# Nanobody replacements against a Zixibacteria chloramphenicol phosphotransferase

Target chloramphenicol phosphotransferase: MKSGKIIFINGVSSSGKSLLAIELQKRLTEDFFHIQLDDFIEMMPRTDDLEMFMRMVSGMNRSIAVMAEEQNNLIVDHVVIDKTWMDQCLELLGGRYVLFVGLHCPLEELERRERKRDSRRRGFARAQIENIHKGKIYDIELDTHVLGVEQCAEQMLDFYLNSFPTAFEKMRAAAGLTH

Starting nanobody, numbered sequentially: QVQLQESGGGLVQAGGSLRLSCAASGGISYIQLMAWFRQAPGKAREFAAGISKSGSSTDYEDSVKGRFTISRDNAKNTMYLQMNSLKPEDTAVYYCAAITILRLVQRGGSDRGIYWGKGTQVTVSS

Predicted structure:
Amino acid sequence: MKSGKIIFINGVSSSGKSLLAIELQKRLTEDFFHIQLDDFIEMMPRTDDLEMFMRMVSGMNRSIAVMAEEQNNLIVDHVVIDKTWMDQCLELLGGRYVLFVGLHCPLEELERRERKRDSRRRGFARAQIENIHKGKIYDIELDTHVLGVEQCAEQMLDFYLNSFPTAFEKMRAAAGLTH
Amino acid sequence: QVQLQESGGGLVQAGGSLRLSCAASGGISYIQLMAWFRQAPGKAREFAAGISKSGSSTDYEDSVKGRFTISRDNAKNTMYLQMNSLKPEDTAVYYCAAITILRLVQRGGSDRGIYWGKGTQVTVSS
Repeated sequence: MKSGKIIFINGVSSSGKSLLAIELQKRLTEDFFHIQLDDFIEMMPRTDDLEMFMRMVSGMNRSIAVMAEEQNNLIVDHVVIDKTWMDQCLELLGGRYVLFVGLHCPLEELERRERKRDSRRRGFARAQIENIHKGKIYDIELDTHVLGVEQCAEQMLDFYLNSFPTAFEKMRAAAGLTH
Repeated sequence: QVQLQESGGGLVQAGGSLRLSCAASGGISYIQLMAWFRQAPGKAREFAAGISKSGSSTDYEDSVKGRFTISRDNAKNTMYLQMNSLKPEDTAVYYCAAITILRLVQRGGSDRGIYWGKGTQVTVSS
């Protein structure tokens, strides 16, 4: 039985992942769901319970696997800064089609975007960059500041149509998760 | 969840120095970034300085750069702000903030996952 295909976009909150997901969705001839971390956060009770937040992210990661098992194609819009989140995704999504995309943007540009939006977000991109790409292997690495959203979507589409992703299986092998 | 205790505020003459402290407890493993904000009378609360959990990354508002130094002691779970060459314009209530992983990863403007201290007054007389 054929599992749904996953295009997994990882990048800092201000890197343009949502806009890229929407643009890619328009260009794909197959129907893809857009699954994003912010939608799951919006479902949480109005509490700052940090243990509940971590359980919610675990639930989101499991839901990605379940949605794909139902033959749904997915664009996943994620901020994978915690190692346990990456480890869980490697375990859950192994053996599936997973196109793993690293979305970059120069730190100076990310900080300019933060200052423009809200001074209370000062330093968020810098703190995220410390861990967001650490230890990760991607099939595609893109930069929204260099290429713009439309050209990033075109490169993702070209890979999707013409290549086979290997990044998740390489990371699984390095972590000893392959069978 | 996270609790923050500020200390070190007070009255000082222009050109003087103060050192602010913020001790954190509860939920320490979820803190990703700590920062000092300040609020002058009649103004919005504004970012002054920030530091990552590891201490490897710091950021300063332009008006305090070169005069203020943020640091942390992870063994004590305490953040510091060394304020030198103080000016009357630095007069404000200074708030410690802890930004958790919940707040850090959100795209939206919600304050969910930020914890604030009660604030400490800094007054710089001419």

All structures and binding outcomes here were computed, and none were measured.

## Step 1

With L33W + T58Y, the binder was predicted to grip the target better, and this became the reference. In CDR1, W33 lost target F124 but kept G123 and A127 and hydrogen-bonded to the R122 backbone, which leucine's side chain cannot do. In CDR2, Y58 turned a glancing contact with target R126 into a backbone hydrogen bond. Either could have helped.

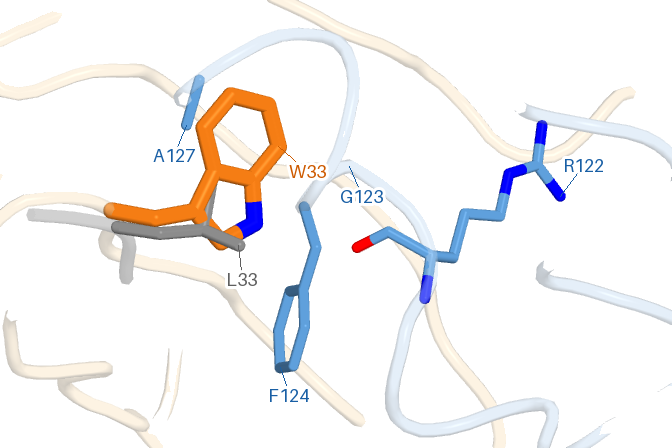
L33W beside target R122, G123, F124 and A127, with the old side chain gray, the new orange and the target blue. Dashes in these pictures mark polar contacts in a single prediction; some don't hold up in repeat predictions, and the text doesn't count them.

## Step 2

Y30I + S56G + I99L + Y115F severely impaired predicted binding, so the reference stayed. CDR1's Y30 had covered target L50, E51 and M54, whereas isoleucine reached only L50. Losing hydroxyls at binder positions 56 and 115 plausibly cost the hydrogen bonds to target E130 and D48. L99 still touched target F124.

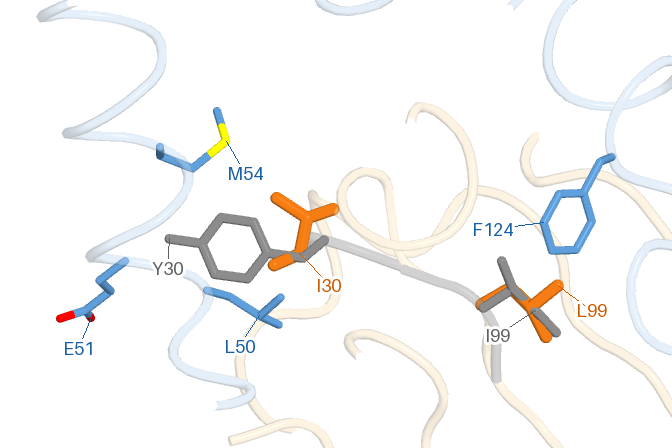
Y30I and I99L with target L50, E51, M54 and F124.

## Step 3

The CDR3 replacements R103W + Q106N compromised predicted affinity and were dropped. Tryptophan removed a positive charge near target R121 and lay against R120, R121 and F124, while the shorter N106 lost target I41. Binder Y58 also lost its bond to target R126, so accommodating the bulky ring may have had a cost.

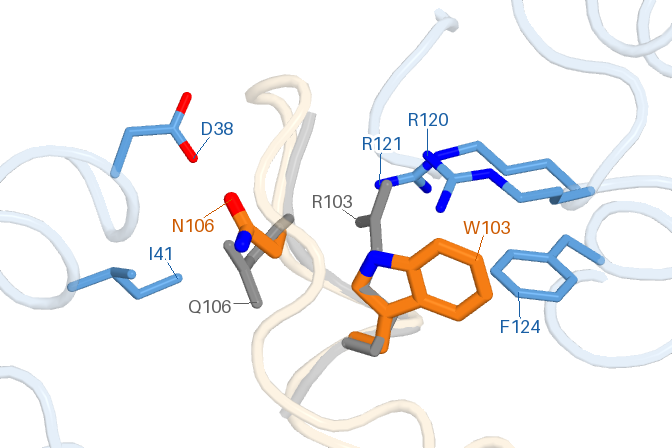
R103W and Q106N with target I41, R120, R121 and F124.

## Step 4

For modelled binding, S52T + L102M was neutral, leaving the reference unchanged. T52 kept serine's hydrogen bond to target E130 and added packing on A127. In CDR3, M102 retained target L50 and F53 and reached D48. Contacts lost elsewhere may have offset these gains.

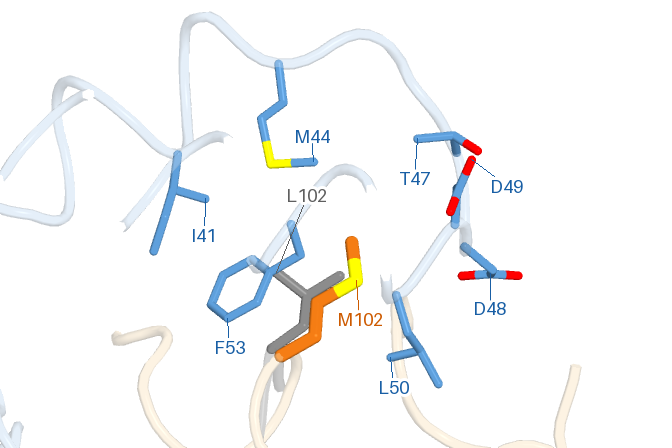
L102M near target D48, L50 and F53.

## Step 5

The Y30R + I101R variant's predicted affinity sank far below the reference, and it was discarded. No reliable pose emerged. Binder I101 had rested against target F53, I81, D82 and W85, a mostly greasy patch where a charge would probably be costly, but Y30 was lost too.

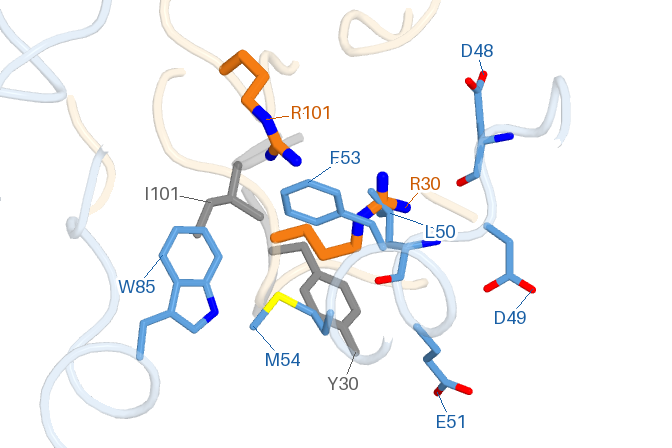
I101R and Y30R overlaid on the reference pose, near target L50, E51, F53, M54 and W85.

## Step 6

Y30V + D59G was predicted to leave the binder far less able to bind, and was not kept. Valine, like isoleucine, held only target L50. In CDR2, glycine gave up D59's salt bridge to target R122 and its packing on R126. Both positions lost contacts, so the blame could not be divided.

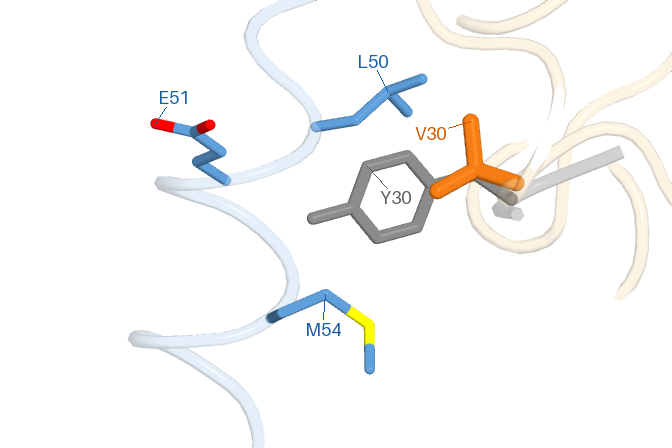
Y30V beside target L50, E51 and M54.

## Step 7

With V105I + D111Y, both in CDR3, the modelled grip weakened and the reference stood. I105 kept valine's hydrophobic partners on the target and added I81. Y111 merely leaned on target R120, where aspartate had formed a salt bridge, making the lost charge pair the likelier cause.

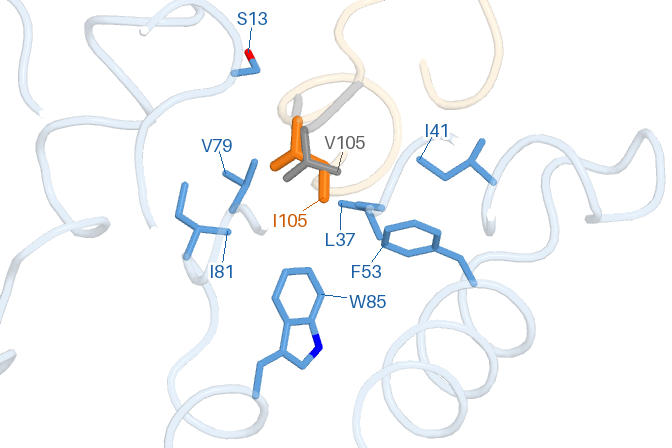
V105I among target L37, F53, V79, I81 and W85.

## Step 8

L102H + R112K impaired predicted binding and was set aside. The more polar H102 kept target F53 but lost L50. CDR3's R112 had hydrogen-bonded to the target backbone at I41, P45 and T47. Lysine, with the same charge but no branched guanidinium group, kept only the T47 bond.

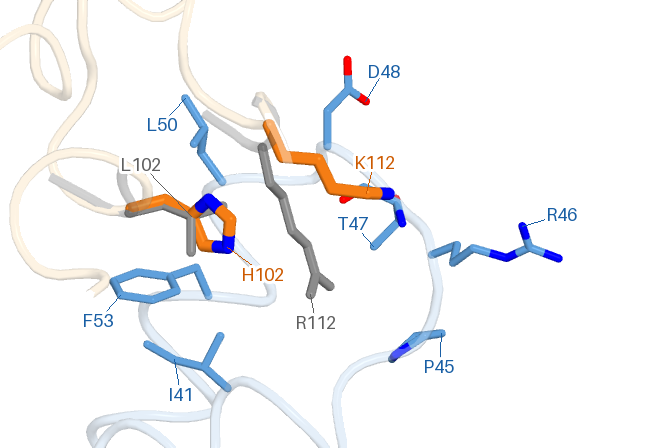
R112K and L102H with target I41, P45, T47, L50 and F53.

## Step 9

S54R + R112H compromised computed affinity, so neither was retained. In CDR2, R54 swapped a hydrogen bond to target E130 for a salt bridge, but sat near the like-charged K134. The shorter H112 contacted only target T47, again suggesting that arginine's reach mattered.

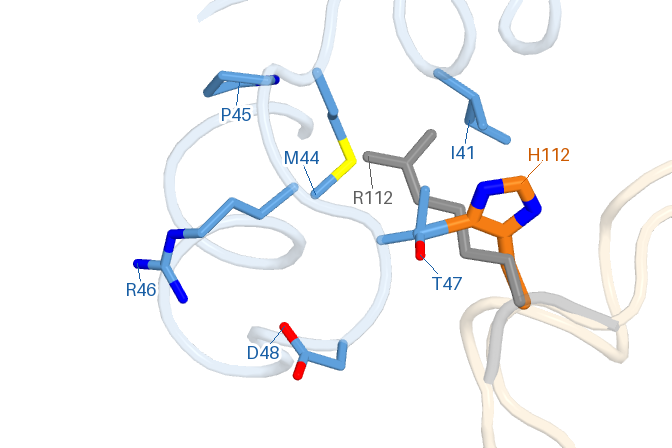
R112H near target I41, M44, P45 and T47.

## Step 10

For predicted binding, Q32M + I99V + L102M + V105L was beneficial, and all four entered the reference. L105 traded target L37 for I81 while keeping F53, V79 and W85, and M102 again reached D48. V99 held target F124, and CDR1's M32 only brushed the surface. A better hydrophobic fit was plausible, though no replacement was isolated.

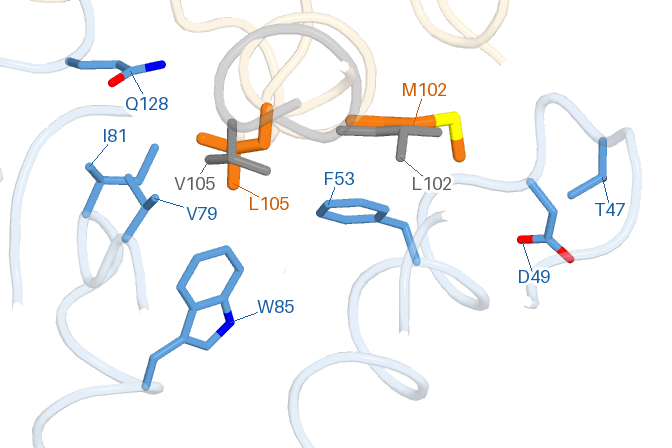
V105L and L102M with target F53, V79, I81 and W85.

## Step 11

The D59V + R103D variant's predicted affinity fell below the reference, and it went no further. D103 turned repulsion from target R121 into a salt bridge, but lost F124. V59 touched target R126 and forfeited the R122 salt bridge, which may have outweighed the new one.

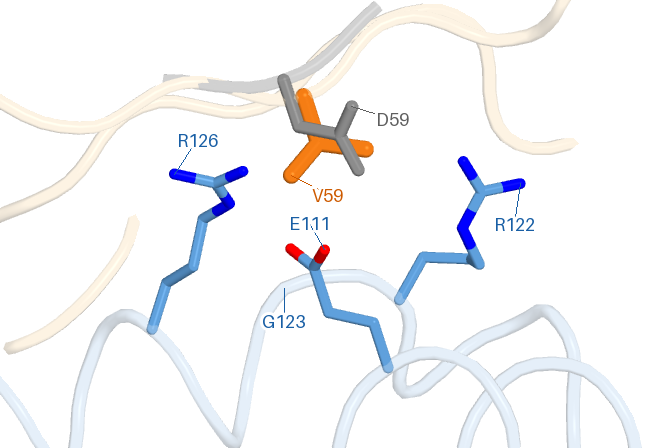
D59V near target E111, R122 and R126.

## Step 12

Y30R + L104Y was predicted to leave the binder much less able to bind, and was dropped. R30 touched target L50 and M54 but missed E51, despite their opposite charges. In CDR3, Y104 kept leucine's packing and added contacts with target S13 and I81, but lost the backbone bond to Q128. Every variant lacking Y30 had fared badly, though each carried other replacements.

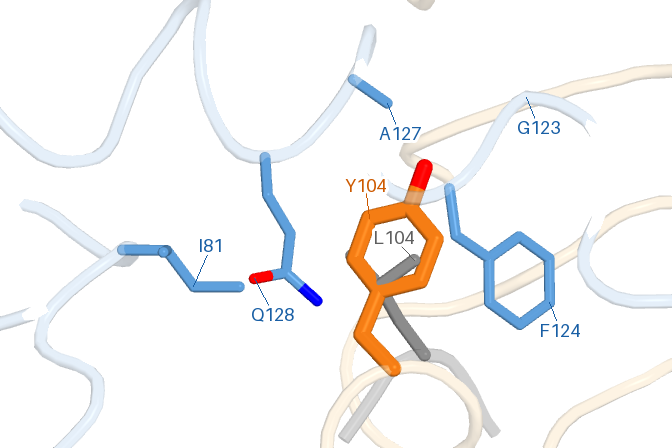
L104Y among target I81, F124, A127 and Q128.

## Step 13

With S52T + R103G, the predicted grip improved, giving a new reference. T52 kept its bond to target E130 and packed against R126. G103 shed the charge beside target R121 and bonded to it through the backbone. Tryptophan and aspartate had also removed the repulsion, so glycine's smallness or flexibility may have mattered, although its partner replacement prevented a firm attribution.

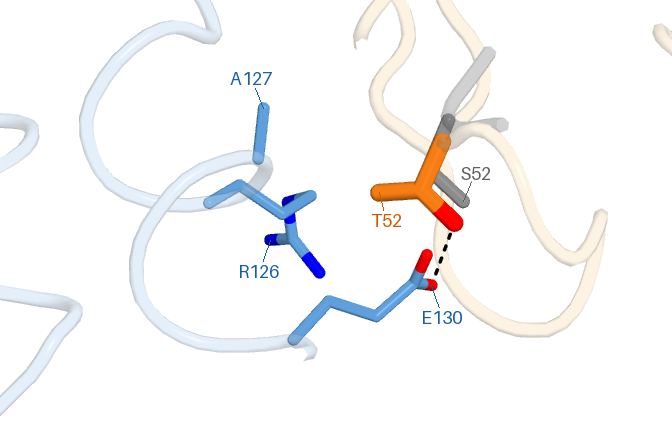
S52T beside target R126, A127 and E130.

## Step 14

D59F + L104Y + D111T + R112E severely impaired predicted binding, and the reference remained. There was no trustworthy pose to inspect. The replacements removed the acids paired with target R122 and R120, enlarged a packed leucine and reversed the charge at binder position 112, and any of these could have contributed.

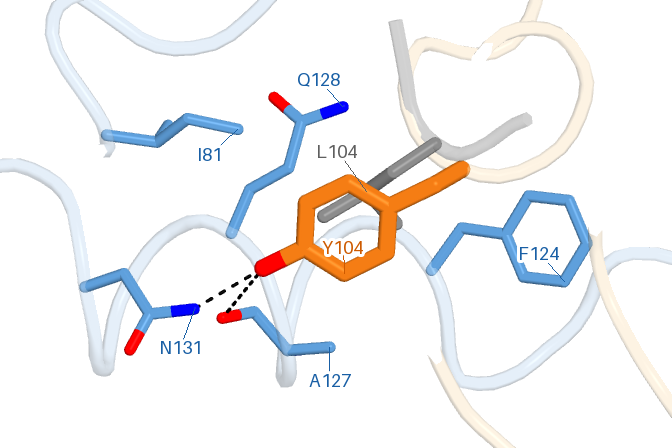
L104Y with target F124, A127 and Q128.

## Step 15

M32Y + S56T + G108Q + D111E left predicted affinity about level and was not adopted. Y32 settled against target I81 and Q108 against R117 and D118, while T56 lost the hydrogen bond to E130. E111 preserved the salt bridge to target R120, suggesting either acid could serve there.

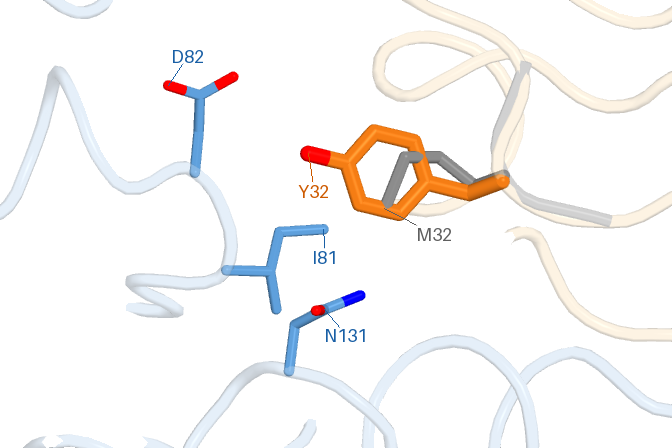
M32Y near target I81, D82 and N131.

## What the predictions favor

The best design came from step 13 and carried Q32M + L33W + S52T + T58Y + I99V + L102M + R103G + V105L. It had a confidently modelled interface and was predicted to bind far better than the start.

Final nanobody: QVQLQESGGGLVQAGGSLRLSCAASGGISYIMWMAWFRQAPGKAREFAAGITKSGSSYDYEDSVKGRFTISRDNAKNTMYLQMNSLKPEDTAVYYCAAVTIMGLLQRGGSDRGIYWGKGTQVTVSS

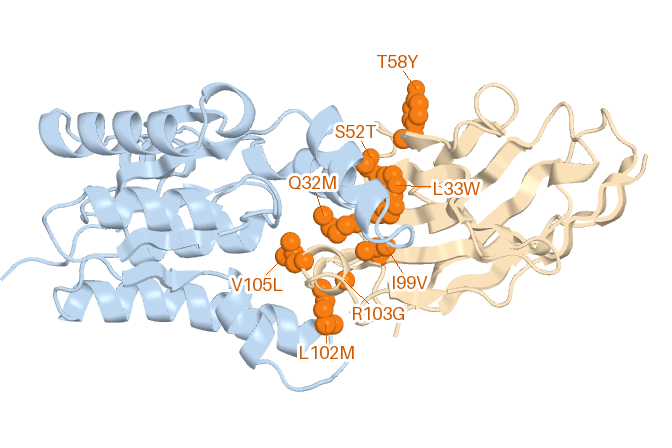
The final complex, with the target pale blue, the binder pale orange and side chains differing from the start as orange spheres.

Since replacements always came in groups, these preferences are inferences. The predictions favor a hydrophobic CDR3, with I101, M102 and L105 covering the target patch around F53, I81 and W85, and L104 against target F124, A127 and Q128. In CDR1, they favor Y30 across target L50, E51 and M54, and W33 along R122 to A127.

Around that core, they favor acids at binder 59 and 111 for target R122 and R120, and small hydroxyl side chains at binder 52, 54 and 56 for target E130. Binder 103 appears to suit glycine, and 112 an arginine that can reach the target backbone.

They argue against replacing binder Y30 or R112, removing either acid, putting charged or polar groups at 101 or 102, and adding bulky rings at 103 or 104.